User: How does a binder grip a site crowded with carboxylates, where hydrophobic side chains and exposed backbone lie among the charges? The target is a DUF2283 domain-containing protein from the TACK group.

Target sequence: MKKVLEKLEKKYKLKLPRKVITVDYGDDVGDLFIRFKHAKHIEGEPTEDGKIILHYDEKENIAAIEILDITAI

Starting minibinder, 92 residues: SDPPSEPSRRLRALKRAVKAMLAEAGDDAPVRRALAKLRYNVGMELGKVERGRSFDRAFVESLFAAARREHPGRARLLSRFEAESLAILEAN

Computed backbone of the complex, before any changes:
Amino acid sequence: MKKVLEKLEKKYKLKLPRKVITVDYGDDVGDLFIRFKHAKHIEGEPTEDGKIILHYDEKENIAAIEILDITAI
Amino acid sequence: SDPPSEPSRRLRALKRAVKAMLAEAGDDAPVRRALAKLRYNVGMELGKVERGRSFDRAFVESLFAAARREHPGRARLLSRFEAESLAILEAN
Repeated sequence: MKKVLEKLEKKYKLKLPRKVITVDYGDDVGDLFIRFKHAKHIEGEPTEDGKIILHYDEKENIAAIEILDITAI
Repeated sequence: SDPPSEPSRRLRALKRAVKAMLAEAGDDAPVRRALAKLRYNVGMELGKVERGRSFDRAFVESLFAAARREHPGRARLLSRFEAESLAILEAN
């Protein structure tokens, strides 16, 4: 997990939270959902390449990241 | 019809279709971003349905209308994806 987060930080120029609460794999569509906090998600924003979705809380901090295409990592 | 399981089934079917649409879009970033936003909205609607609420298909129409305004050169593909999405939400 630490290597995956580091790759995402470098590729998308992000600062991700250090603590992961849950990792969920959706075997229905093969997506990966990494949750950093339990805060209510206010807005999801796709990255420019459309391969991941950044989930922001109401303070505009990243609360989760959703990986739609594994080639993003 | 079996509420609340039927709306969930339609939204999950749409989730699978969006994955197929993403594969078809390949590296077309504007189309991929629109589909990623659709994927996000499906997740939000699934949460509402899991609490026994109905959903409004308007999020599909609004999303694709905005995407076409932003990328008119992709309007034909985006309109096909919209039609496919709406058909899934209306299927038996």

Reply: It has to cover nonpolar surface without stranding polar groups away from water. Every structure and binding effect here is a model's prediction, presumably a reasonable guess, but not a measurement. Each variant is built on and compared with the reference, the best design so far.

User: What do Ala36Leu and Tyr40Phe do in helix 2?

Reply: Ala36 touches target Pro46 and Ile53; Tyr40 lies against target Glu43, Gly44, Ile53 and His55, hydrogen-bonding to Gly44's backbone. Predicted binding is weaker. Leu36 touches only Pro46, Phe40 lacks the hydrogen bond, and binder Arg32 loses several contacts. These losses may add up, but neither substitution can be singled out.

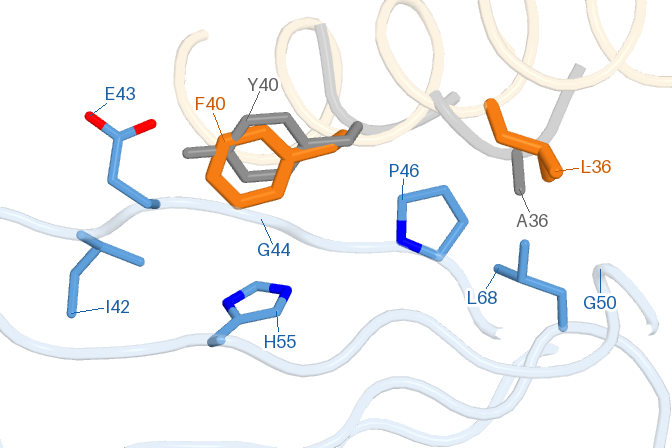
Ala36Leu and Tyr40Phe, old side chains gray and new orange, with target residues including Gly44 and Pro46 in blue. Only one of the repeated predictions is pictured each time, with dashes for its possible hydrogen bonds; a bond that most other predictions lack is treated as absent in the text.

User: And Asp27Val with Arg33Asn?

Reply: Loop residue Asp27 has no lasting contact, while Arg33 in helix 2 meets target Pro46 and Glu48. Computed binding goes down sharply. Asn33 touches Glu48 and bonds to target Thr47's backbone but leaves Pro46, so the shorter side chain may be a liability.

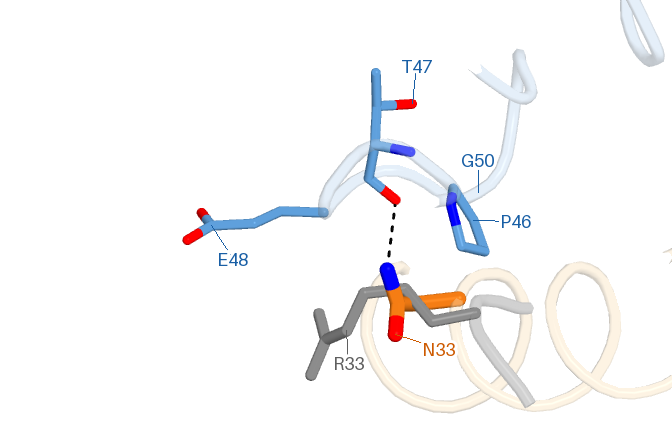
Arg33Asn beside target Pro46, Thr47 and Glu48.

User: What about Arg39Tyr?

Reply: Arg39, in helix 2, forms salt bridges with target Asp31 and Glu66 and touches Ile53. The variant is predicted to bind more tightly and becomes the reference. Tyr39 lies against target Ile53 and Leu68 and hydrogen-bonds to Glu66, while binder Lys15 picks up Asp31. A ring tipped with a hydroxyl probably suits this partly oily, partly charged patch.

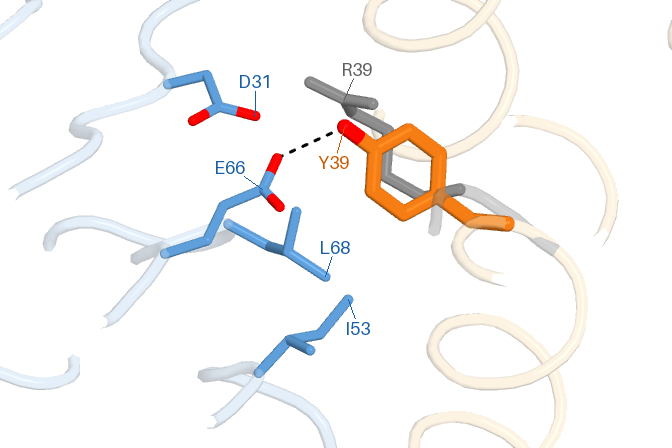
Arg39Tyr among target Asp31, Ile53, Glu66 and Leu68.

User: How do Arg12Asn, Lys15Phe and Ala29Gln fare?

Reply: In helix 1, Arg12 pairs with target Asp28, and Lys15 with target Asp31 and Glu66; Ala29 in helix 2 grazes target Glu48 and Asp49. Predicted binding is much weaker. No reliable pose emerges, plausibly because two positive charges facing the acids are gone.

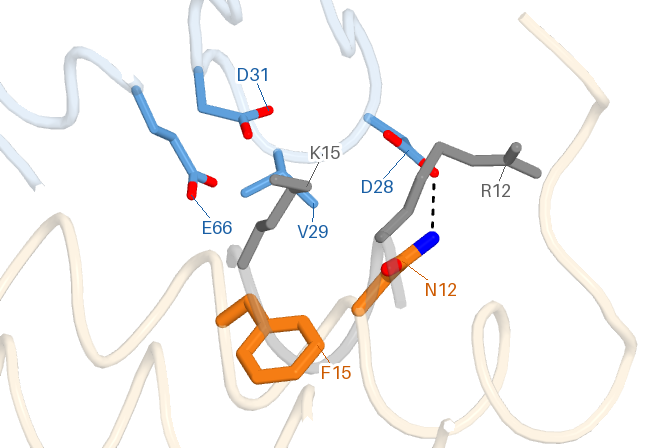
Arg12Asn and Lys15Phe with target Asp28, Asp31 and Glu66.

User: Glu6Ser, Ala29Pro and Tyr40Phe?

Reply: Loop residue Glu6 has no stable partner, Ala29 only skims the target, and Tyr40 bonds to the backbone of target Glu43 and Gly44. The modelled interface deteriorates greatly. Phe40 keeps the packing without those bonds, Pro29 touches target Asp49, and binder Lys15 releases target Val29 and Asp31. Which substitution is responsible is unclear.

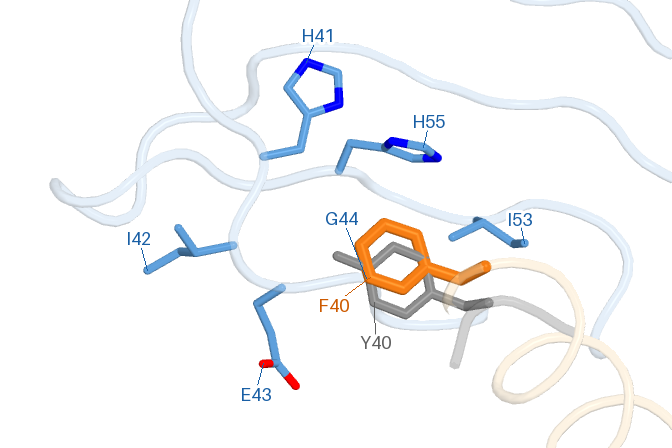
Tyr40Phe near target Glu43, Gly44 and His55.

User: Suppose Ala36Leu and Tyr40Phe come with Glu90Arg.

Reply: Ala36 still touches target Pro46 and Ile53, and Tyr40 the target backbone; Glu90 in helix 4 has no regular contact. Computed binding goes down steeply. Leu36 adds target Gly50, but the binder shifts, separating its Lys15 from target Glu66 and its Leu22 from target Leu68. That displacement may be the cost.

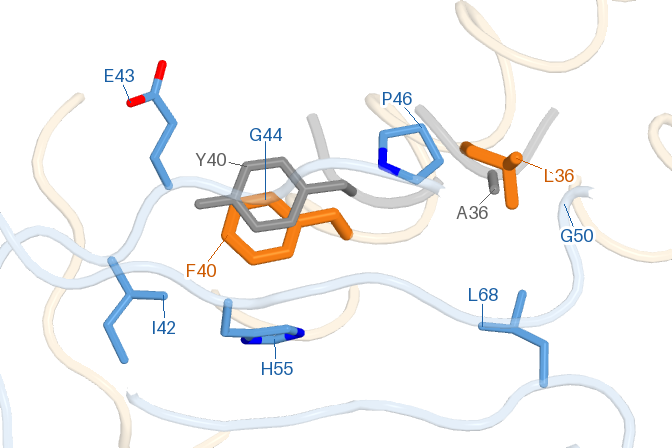
Ala36Leu and Tyr40Phe with target Gly44, Pro46 and Gly50.

User: What of Leu22Val, Arg32Leu and Ala36Leu?

Reply: Leu22 in helix 1 covers target Leu68. In helix 2, Arg32 engages target Asp69 and Asp49's backbone, and Ala36 meets target Pro46 and Ile53. This variant is predicted to bind far more weakly. Both new leucines find packing, but Val22 leaves Leu68, the pose moves, and binder Tyr39 loses its hydrogen bond. The added packing apparently cannot compensate.

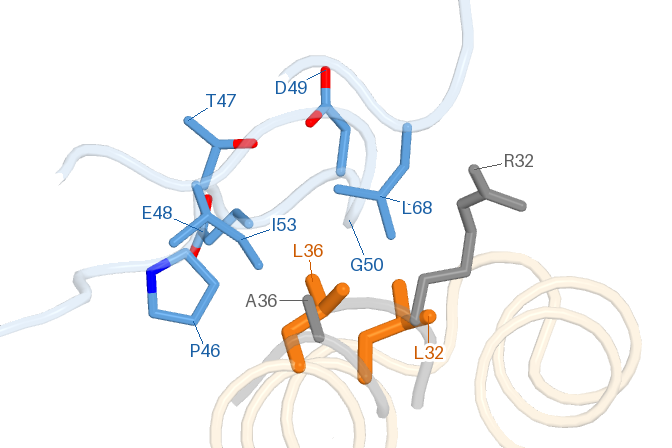
Arg32Leu and Ala36Leu near target Asp49, Gly50 and Ile53.

User: And Arg32Val, Lys37Ile and Tyr39Ser?

Reply: Along helix 2, Arg32 pairs with target Asp69, Lys37 pairs with target Glu43 and Glu45, and Tyr39 covers target Ile53 and Leu68. Predicted binding is far weaker. Val32 and Ser39 hardly reach the target and Ile37 holds no contact, suggesting too much reach and charge are lost together.

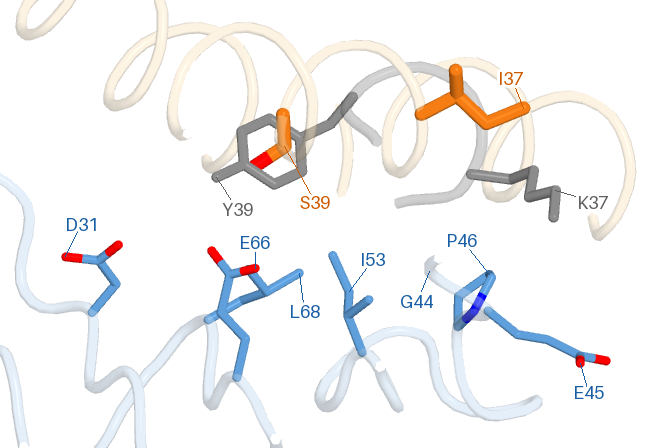
Lys37Ile and Tyr39Ser with target Glu45, Ile53 and Leu68.

User: What happens with Asp2Ala and Pro3Phe?

Reply: Neither original residue, in the N-terminal loop, holds onto the target. Computed binding goes up, and both substitutions enter the reference. Phe3 rests against target Phe33 and His55, and its backbone hydrogen-bonds to target Arg35. This aromatic packing is a likely contributor, though Ala2, without a contact, may help by removing negative charge.

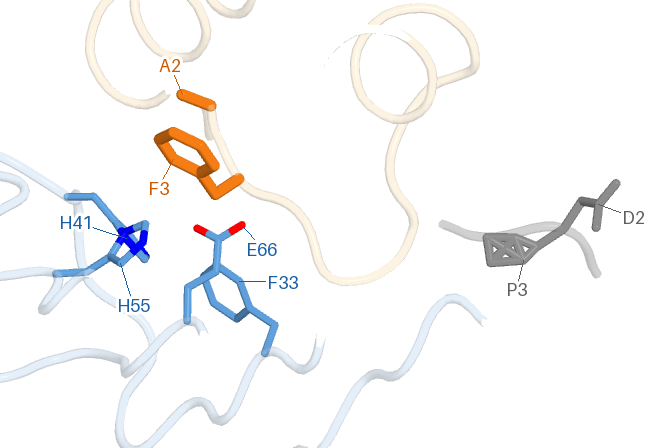
Asp2Ala and Pro3Phe near target Phe33 and His55, with the old binder overlaid on the new pose.

User: Tyr39Glu?

Reply: Tyr39 spans target Ile53 and Leu68 and bonds to Glu66. The modelled interface deteriorates severely. Glu39 sits close to target Asp31 and Glu66, and binder Phe3 loses its grip. Repulsion between carboxylates probably compounds the loss of the ring.

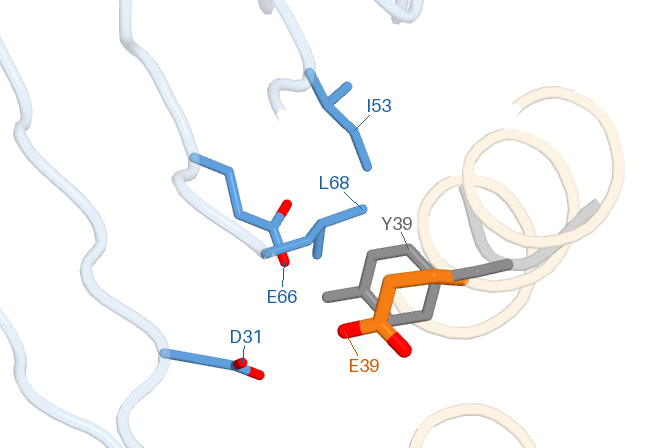
Tyr39Glu among target Asp31, Ile53, Glu66 and Leu68.

User: How about Met21Tyr, Ala36Leu and Phe59Leu?

Reply: Met21 in helix 1 and Phe59 in helix 3 lack stable target contacts; Ala36 touches target Pro46 and Ile53. Predicted binding is stronger, making this the reference. Leu36 adds target Gly50, and binder Lys15 and Val18 reach target Leu68. Tyr21 and Leu59 stay off the interface but may adjust how the helices sit. Since Leu36 also appears in variants that fare worse, its value may depend on context.

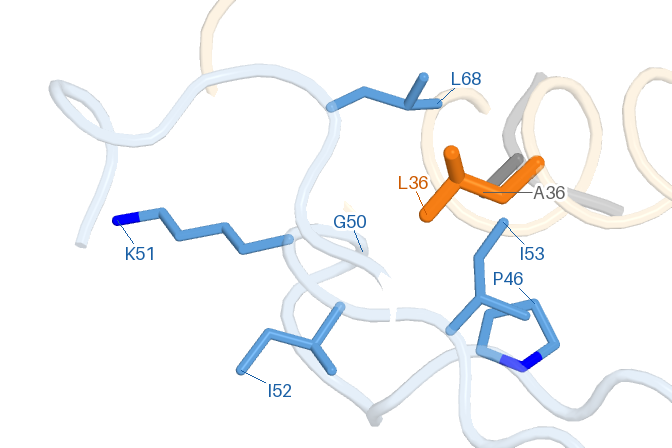
Ala36Leu beside target Pro46, Gly50 and Ile53.

User: What does Tyr40Phe do with the binder's Ala66Glu?

Reply: Tyr40 now bonds to the backbone of target His41 and Glu43; Ala66 in helix 3 has no steady partner. Computed binding is about unchanged. Binder Glu66 stays unengaged, while Phe40 lies along target His41 through Gly44 and His55, perhaps offsetting the lost bonds.

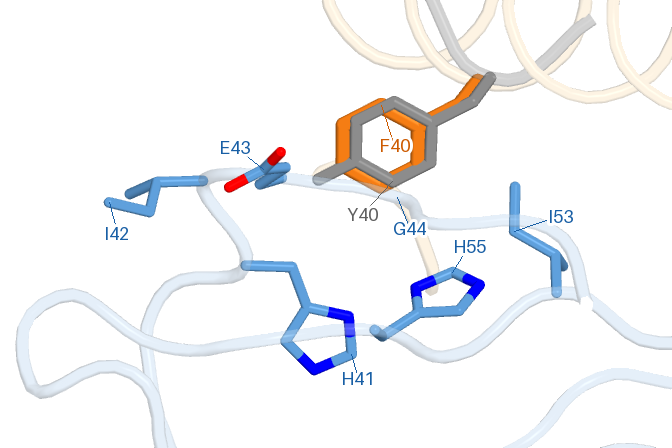
Tyr40Phe with target His41, Ile42 and Glu43.

User: And Pro4Glu with Met44Thr?

Reply: Pro4 in the loop brushes target Arg35, and Met44 in helix 2 brushes target His41. Predicted binding stays roughly level. Glu4 meets target Lys40 and His41, Thr44 has no lasting contact, and binder Ser5 and Lys37 each lose a polar link. Gains and losses may cancel.

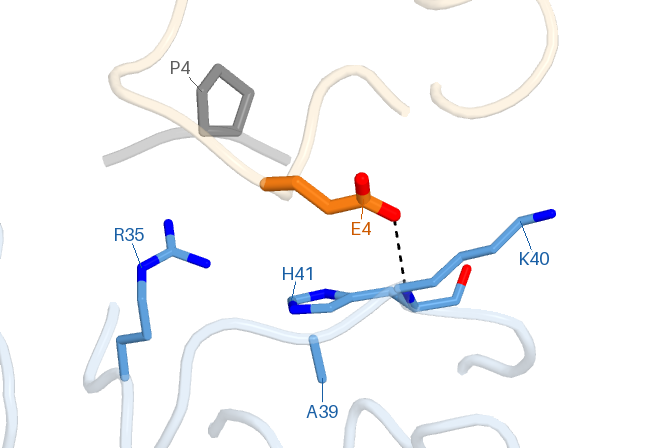
Pro4Glu near target Arg35, Lys40 and His41, with the old binder overlaid on the new pose.

User: Lys19Tyr?

Reply: Lys19 in helix 1 bonds to target Val29's backbone and touches Asp69. The variant is predicted to bind more weakly. Tyr19 leans on Val29 without that bond, and the binder's N-terminal contacts rearrange, with Phe3 leaving target Phe33. A flexible amine probably suits these acidic surroundings better.

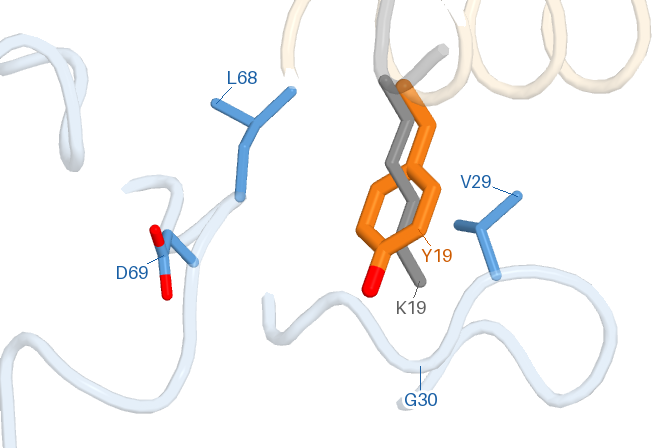
Lys19Tyr with target Val29 and Asp69.

User: What about Tyr40Phe alone?

Reply: Tyr40's hydroxyl bonds to the target backbone, and its ring meets target Glu43, Gly44 and His55. Computed binding hardly moves. Phe40 keeps that packing and extends it to target His41 and Ile42, though binder Lys37 loses target Glu45. The hydroxyl seems dispensable in this reference.

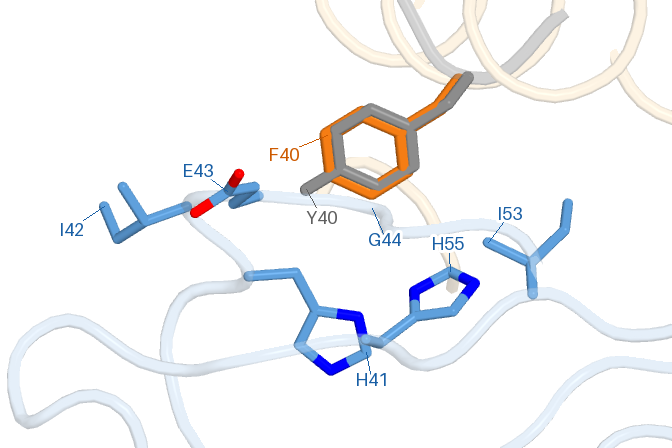
Tyr40Phe beside target Ile42, Gly44 and His55.

User: And Arg16Ala together with Tyr40Phe?

Reply: Arg16 in helix 1 pairs with target Asp28, and Tyr40 has the same backbone bonds. Predicted binding is much the same. Ala16 just grazes target Val29, and Phe40 packs as before. Binder Arg12 also pairs with Asp28, possibly making Arg16 redundant.

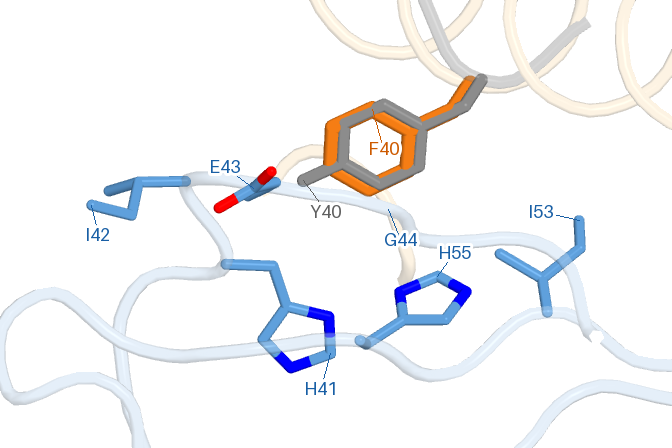
Tyr40Phe near target His41, Glu43 and His55.

User: What does Ala29Asn change?

Reply: Ala29 rests against target Asp49. Computed binding holds about steady. Asn29 keeps that contact, and binder Arg32 regains a bond to Asp49's backbone, apparently worth little here.

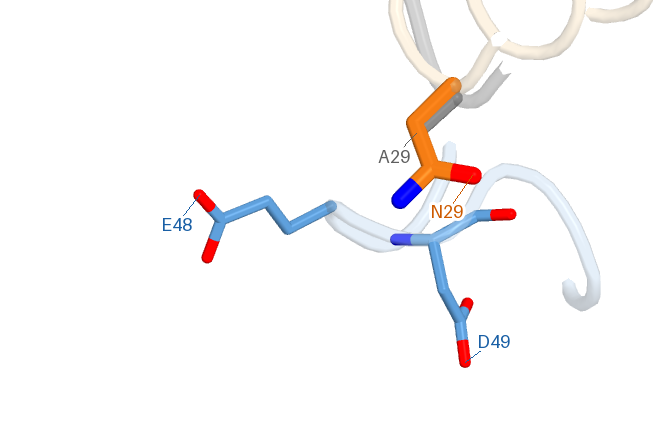
Ala29Asn beside target Glu48 and Asp49.

User: Which design comes out best, and what does this target want?

Reply: The reference carrying Asp2Ala, Pro3Phe, Met21Tyr, Ala36Leu, Arg39Tyr and Phe59Leu is best, and is predicted to bind far more tightly than the start.

Its sequence: SAFPSEPSRRLRALKRAVKAYLAEAGDDAPVRRALLKLYYNVGMELGKVERGRSFDRALVESLFAAARREHPGRARLLSRFEAESLAILEAN

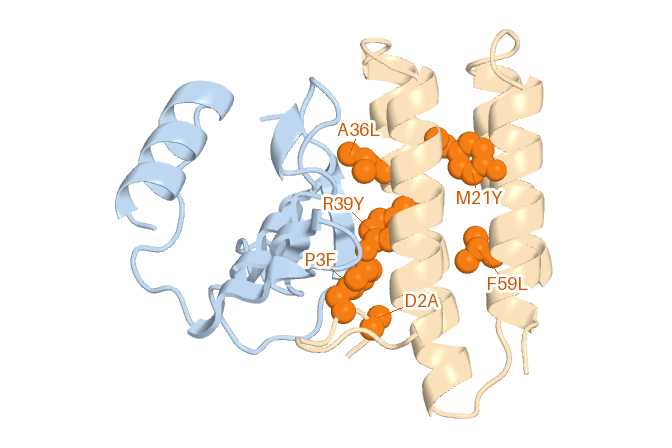
The final complex, target pale blue and binder pale orange, with side chains that differ from the start as orange spheres.

The predictions favor nonpolar packing surrounded by long, positive side chains. The clearest preference is binder Tyr39, covering target Ile53 and Leu68 while bonding to Glu66. Binder Phe3 against target Phe33 and His55, and binder Leu36 against target Pro46 and Ile53, extend the packing, though neither is tested alone. Binder Val18 and Leu22 also cover Leu68, and position 40 accepts tyrosine or phenylalanine in the final design.

Around them, binder Arg12, Lys15 and Lys37 pair with target acids, while binder Lys19, Arg32 and Arg33 bond to target backbone. The predictions disfavor an acid at binder position 39, tyrosine at 19, and combinations that strip away these positive side chains, although Arg16 appears expendable.